# Reading a nanobody interface on a universal stress protein

The target, a universal stress protein from Aneurinibacillus: MYHHILLAYDGSEHAKRAAEKAAEIADQFKTAVTVVTAYPKSPSHILGAKPITEEEMEAYWEEKATEIADLFLNHGVSFSKVVRAEDPKSLILDTAEELDVDLIILGSRGLSNYARLMLGGVSQAITQHAECDVLVVK

The starting binder, a 117-residue nanobody: QVQLQESGGGLVEAGGSLRLSCLGSGLTFNKNSAGWFRQAPGKEREFVASISAGGDTTNYADSVKGRFTISRDNAKNTVYLQMSSLKPEDTAVYYCAGLDSSGHIVWGQGTQVTVSS

Predicted complex (target, then binder):
Amino acid sequence: MYHHILLAYDGSEHAKRAAEKAAEIADQFKTAVTVVTAYPKSPSHILGAKPITEEEMEAYWEEKATEIADLFLNHGVSFSKVVRAEDPKSLILDTAEELDVDLIILGSRGLSNYARLMLGGVSQAITQHAECDVLVVK
Amino acid sequence: QVQLQESGGGLVEAGGSLRLSCLGSGLTFNKNSAGWFRQAPGKEREFVASISAGGDTTNYADSVKGRFTISRDNAKNTVYLQMSSLKPEDTAVYYCAGLDSSGHIVWGQGTQVTVSS
Repeated sequence: MYHHILLAYDGSEHAKRAAEKAAEIADQFKTAVTVVTAYPKSPSHILGAKPITEEEMEAYWEEKATEIADLFLNHGVSFSKVVRAEDPKSLILDTAEELDVDLIILGSRGLSNYARLMLGGVSQAITQHAECDVLVVK
Repeated sequence: QVQLQESGGGLVEAGGSLRLSCLGSGLTFNKNSAGWFRQAPGKEREFVASISAGGDTTNYADSVKGRFTISRDNAKNTVYLQMSSLKPEDTAVYYCAGLDSSGHIVWGQGTQVTVSS
């Protein structure tokens, strides 16, 4: 059925549920998985505190992208990571095209949109513009 | 790099017990979850059990719940699978699974468990 899943992951509760679904599907169909995590290019607005270095920011988001490894281990599924300081919509779509992804899985909302009744900006844009199947997990 | 070496397999009578060991090496073995999988002839590899880095959280396949216990001793870099009330359908090659620093699964070479009726 599917051969390559892209999971968009930002560590939000919706993203964690999306990761659970991705692991289940990948286990069932023996599908390759790439986990994509986009983060802000530069830390800003840290008034009165030391700036976070680019190395510290990258390490944080690498760990965030890896925190679901136990879930995937329980399913016997390995995954690859793409962790970049980039706009999440662009990174997801470009990676899906580059890797010939045939299913994108993401949460309906990200870290900041818990109160909304509508899709988050990333999931709405991916649903609108992706050229493959999209599974939005609520 | 993580490297895994299983031991403890063998032939055992139905209803018997066996303890598998997985000796891990590498800087990240004790800092990551580990698990056991098995593969019977002509079947796909299936999940058996997993344990968190600290040993606080364990998970089991339904087919082994109540009979198998996973544990670890991080001072010895070892993960164990205590198997009790063994059945002929438990016959398989058992693989230890760990995670490398990138989150990819690393497999051992496997150890044969054969349960005679």

The site runs along a helical stretch of the target from W61 to H75, through the G76–F79 loop, to K81 on a strand, with K30 alongside. The nanobody meets it with all three CDR loops and with framework residues, including F37 against target H75 and G76, and F47 against target N74. Numbering is sequential along each chain and follows no antibody scheme.

All structures and effects here are computed, with each effect resting on how a predicted interface is rated, and none is measured. Every substitution is in the binder. Each mutant is made from and compared with the reference, the best design so far.

## CDR1 and the tip of CDR3

Problem. Binder S33 in CDR1 hydrogen-bonds to target D70, and H104 in CDR3 to the backbone of target F79. What does S33L+H104T do?

Solution. The mutant scores far below the reference and cannot be placed reliably on the target. Leucine puts a greasy branch beside a carboxylate, and threonine may be too short to reach F79, but either change could be responsible.

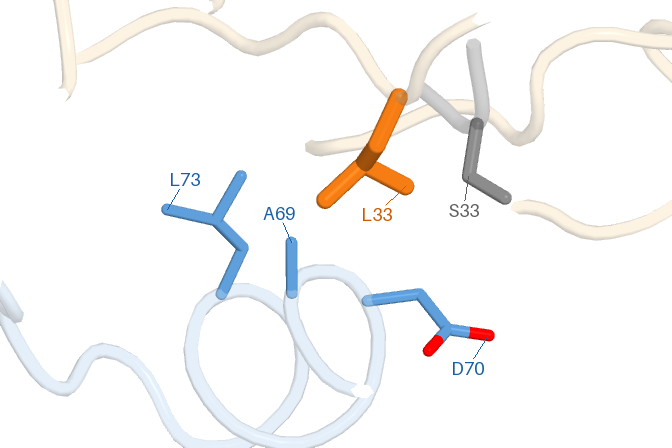
S33L beside target A69, D70 and L73, with the old side chain gray, the new one orange and target residues blue. Throughout, dashed lines are the polar contacts of just the one model drawn; some don't hold up in repeat predictions, and the text doesn't count them.

Problem. S102 in CDR3 only grazes target K81. How does S102E fare?

Solution. Predicted affinity is essentially unchanged, so the reference stays. E102 forms a salt bridge with K81, and binder S33 settles against target D70. An exposed ion pair may do little more than repay the cost of shedding water.

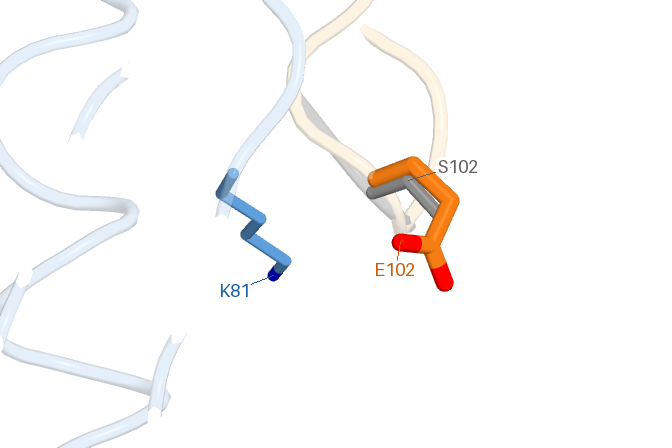
S102E and target K81.

Problem. Near S102 and H104, binder I105 lies against target L73, G76 and V77, and its backbone hydrogen-bonds to target S78. What follows from S102Q+H104Q+I105T?

Solution. Predicted affinity falls sharply, and no dependable binding mode emerges. A smaller, polar threonine may cover the hydrophobic patch poorly, although the three changes are not separated here.

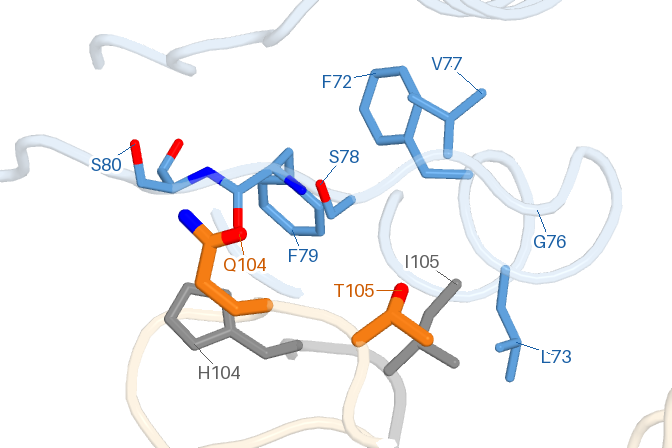
I105T and H104Q near target L73, G76, V77, S78 and F79.

Problem. What about H104Q alone, replacing the histidine that bonds to the backbone of target F79?

Solution. It is predicted to be harmless but no help, and is not kept. Glutamine makes the same hydrogen bond, so the ring appears unnecessary. The previous drop therefore points to S102Q, I105T or the combination.

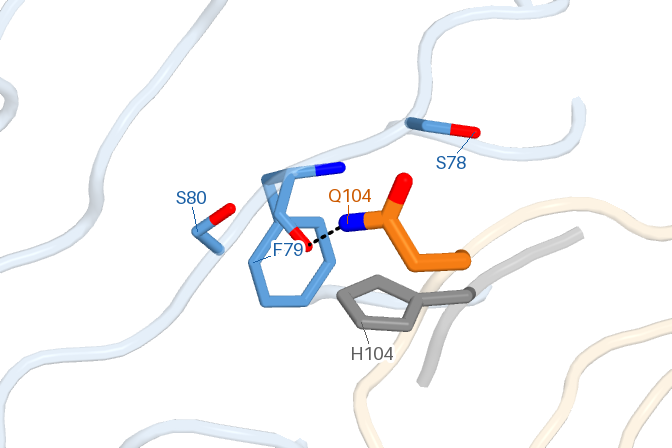
H104Q beside target S78, F79 and S80.

## Around target L73 and N74

Problem. In CDR2, S50 hydrogen-bonds to target N74 and N59 brushes the same residue, while S33 in CDR1 bonds to target D70. How does S33T+S50G+N59L compare?

Solution. It is a much poorer predicted binder, with no trustworthy placement. Glycine removes the hydroxyl that serves N74, leucine removes a polar neighbour, and threonine adds a branch beside D70. Any of these could matter.

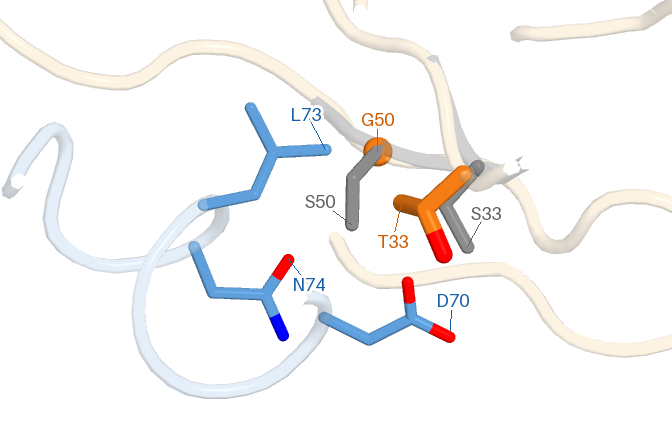
S33T and S50G, overlaid on the reference complex, near target D70, L73 and N74.

Problem. S50T+I105H changes the serine bonded to target N74 and the isoleucine covering target L73, G76 and V77. What is the effect?

Solution. The pair is predicted to be very harmful, leaving the binder's position uncertain. Threonine keeps a hydroxyl but may crowd N74, and a flat, polar histidine is a plausible misfit for the nonpolar patch.

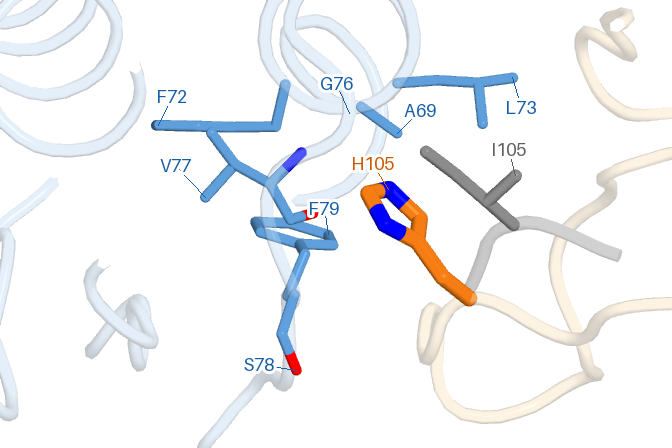
I105H facing target L73, G76, V77 and their neighbours.

Problem. A34 in CDR1 lightly touches target L73, as N59 does target N74. What happens with A34W+N59Q+I105S, which also replaces the isoleucine lying on L73?

Solution. This mutant scores far below the reference and yields no reliable complex. Tryptophan may not fit in an alanine's space, and serine gives up hydrophobic surface. All three mutants that replace I105 fare badly, which suggests it matters, though each carries other changes.

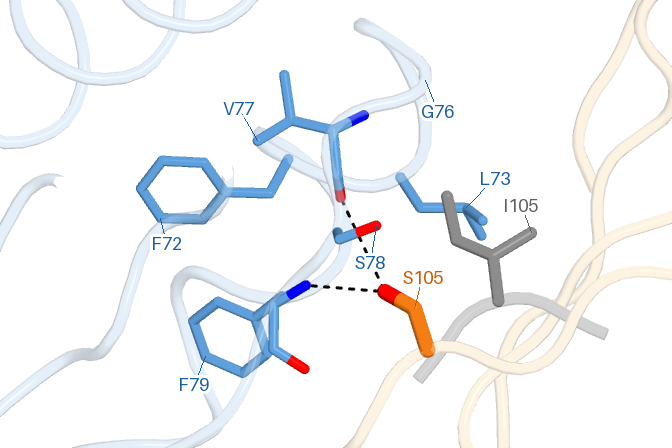
I105S near target L73, G76, V77 and S78.

## The helix face and the stretch from S78 to K81

Problem. G103 in CDR3 has only marginal contact with target A69 and F79. What does G103Y do?

Solution. Predicted affinity rises, and the mutant becomes the reference. Y103 lies against target T66, A69, F79 and K81, probably burying surface that glycine leaves open. Its neighbours adjust: binder H104 trades its bond to F79 for contact with target S78, and binder L99 loosens from target A69 and L73.

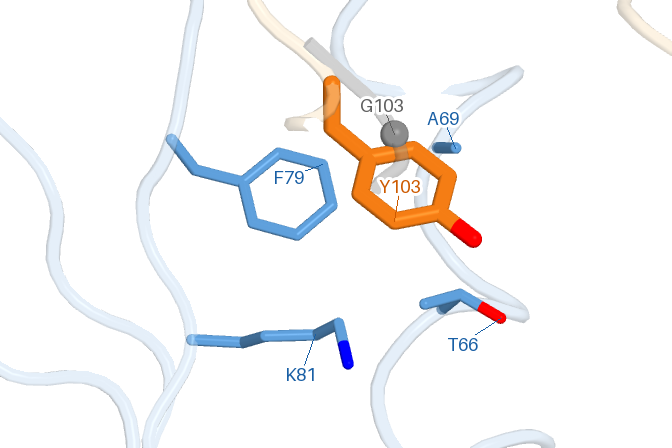
G103Y among target T66, A69, F79 and K81.

Problem. N32 in CDR1 and G54 in CDR2 have no lasting target contacts, and L99 in CDR3 now only skims target A69 and L73. How does N32Y+G54S+L99I fare?

Solution. It is a better predicted binder, and all three substitutions carry forward. Y32 hydrogen-bonds to target E62 and rests on T66, I99 fits against target A69 and L73, and S54 makes no steady contact. Binder S33 adds packing and a backbone bond to target D70, while Y103 moves from target T66 and A69 to A65. Fuller coverage of the helix is the likely reason, but no single substitution can be credited.

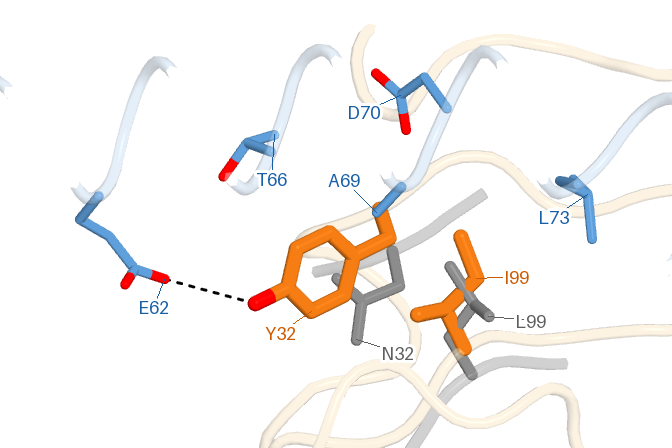
L99I and N32Y along target E62, T66, A69, D70 and L73.

Problem. Binder H104 now leans on target S78. What is the result of H104G?

Solution. Predicted affinity falls steeply. The binder shifts, leaving G104 in faint contact with target F79. Binder Y103 loses its backbone bond to F79 and its contact with A65, and F37 slides from target H75 to L73. New backbone bonds from binder S101 to target T66 and K81 do not compensate. A side chain at 104 probably helps hold CDR3 in register, whereas glycine lets it flex.

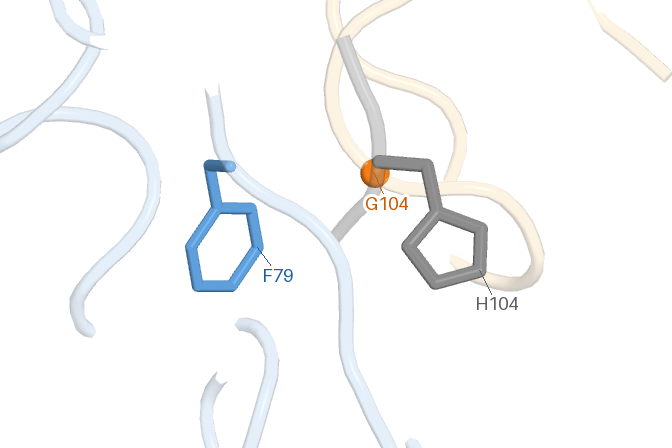
H104G near target F79, with the old and new binders superimposed.

Problem. With A34 just reaching target L73 and H104 against target S78, how does A34T+H104R compare?

Solution. The mutant scores above the reference and replaces it. T34 still only grazes L73, and R104 keeps the S78 contact. Binder Y103 gains a hydrogen bond to target W61 and lets go of K81. That adjustment may contribute, but the contacts do not show which substitution helps.

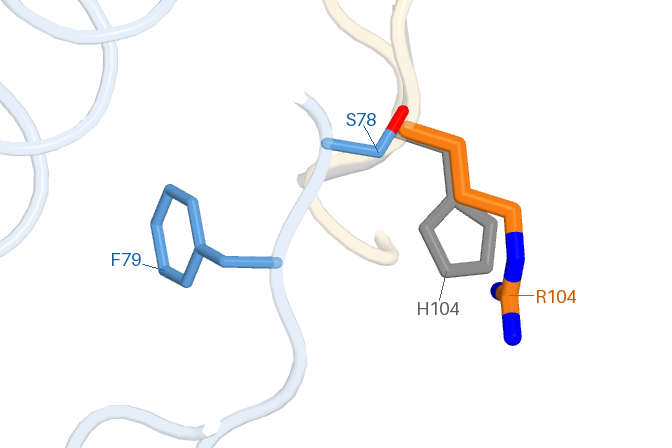
H104R beside target S78 and F79.

Problem. Binder S33 sits against target D70 and hydrogen-bonds to it through both side chain and backbone. What does S33A change?

Solution. The two designs score about level, and serine stays. A33 keeps the packing and the backbone bond, so the hydroxyl seems dispensable. Small size may matter more, consistent with the earlier leucine and threonine mutants, although both had other changes.

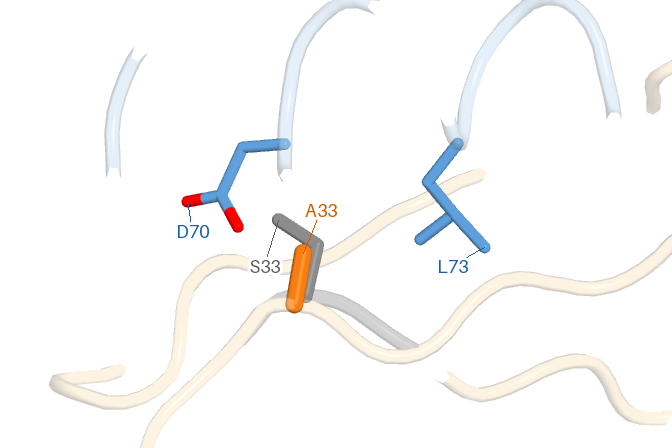
S33A beside target D70 and L73.

Problem. Binder Y103 hydrogen-bonds to target W61 and E62, contacts W61, A65 and F79, and pairs backbone to backbone with F79. What is the effect of Y103N?

Solution. The substitution is predicted to be harmful and is not kept. N103 retains only the F79 interactions. Elsewhere, binder K31 loses its salt bridge to target E62, Y32 leaves target T66, and W107 leaves target G76. Like glycine, asparagine is probably too small to span the gap from F79 to the helix.

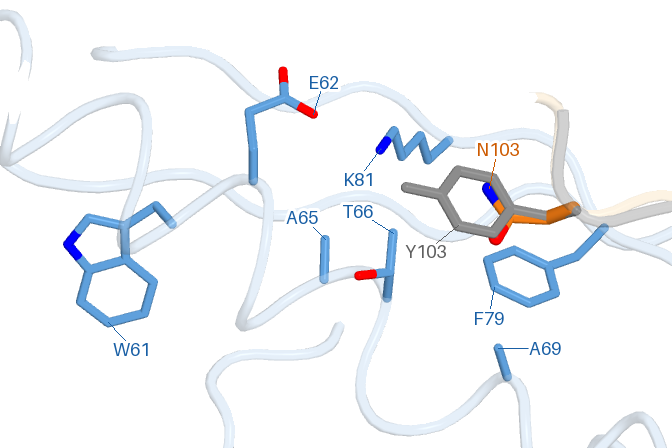
Y103N among target W61, E62, A65, F79 and their neighbours.

## The base of CDR3

Problem. Binder A97 and G98 both make slight contact with target L73. What comes of A97F+G98Y?

Solution. The result is a far poorer predicted binder whose placement is unresolved. Two aromatic rings may overfill the space or distort the base of the loop, so slight contact need not mean spare room.

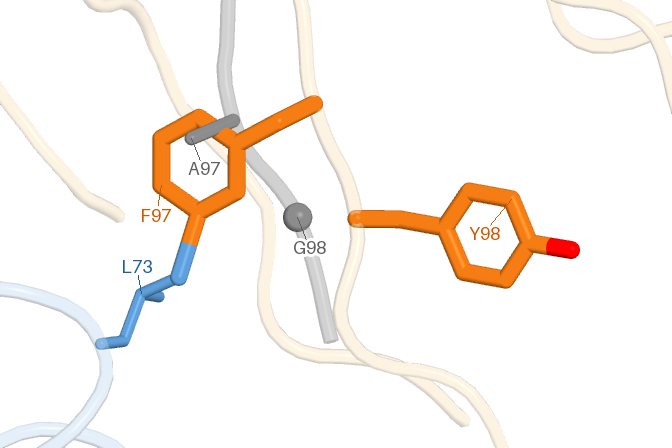
A97F and G98Y near target L73.

Problem. Binder S50 bonds to target N74, G98 skims target L73, and R104 rests on target S78. How does S50G+G98S+R104Y fare?

Solution. It scores far below the reference, without a credible docking position. The lost hydroxyl at 50, an added side chain at 98 or a rigid ring at 104 could each contribute.

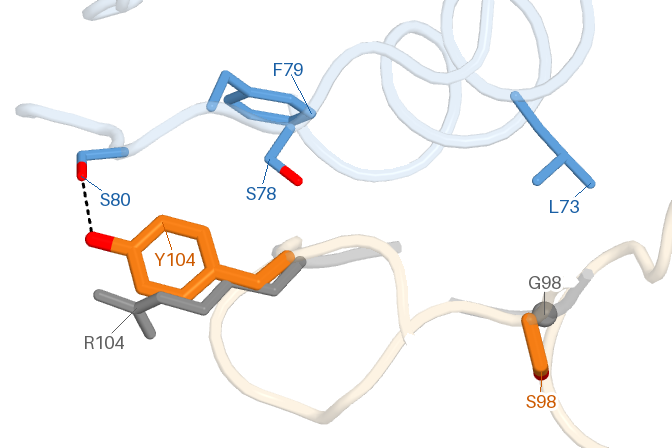
R104Y and G98S near target L73, S78, F79 and S80.

## The whole interface

The best design carries N32Y+A34T+G54S+L99I+G103Y+H104R. It scores far above the starting nanobody, and its interface is predicted with confidence.

Its sequence: QVQLQESGGGLVEAGGSLRLSCLGSGLTFNKYSTGWFRQAPGKEREFVASISASGDTTNYADSVKGRFTISRDNAKNTVYLQMSSLKPEDTAVYYCAGIDSSYRIVWGQGTQVTVSS

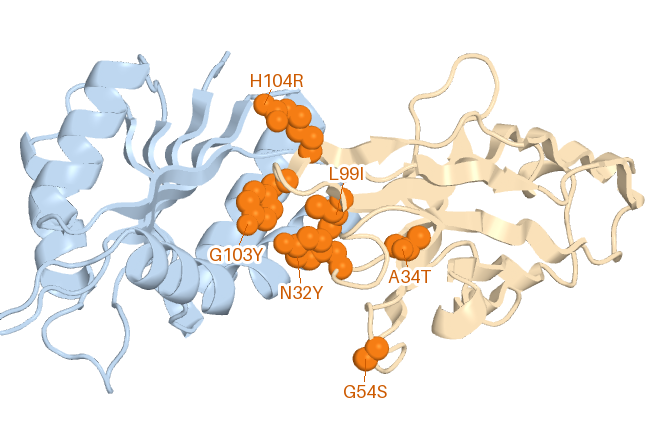
The final complex, with the target pale blue, the binder pale orange and side chains that differ from the start as orange spheres.

The predictions favor a large aromatic side chain at binder position 103, where tyrosine links target F79 to W61, E62 and A65. Position 104 needs a side chain against target S78, with histidine, glutamine and arginine each workable in the designs tried. Branched hydrophobic residues at 99 and 105 cover target A69, L73 and V77, and a small residue at 33 offers its backbone to D70. Binder Y32 on target T66 and A69, K31 paired with E62, S50 bonded to N74, and framework F37, F47 and W107 around N74–G76 complete the modelled interface.

The predictions argue most directly against glycine at 104 and a small side chain at 103, and show no gain from a salt bridge to target K81. On the weaker evidence of combined substitutions, they also disfavor polar residues at 105, replacing S50, and added bulk at 33, 97 or 98 or a tryptophan at 34.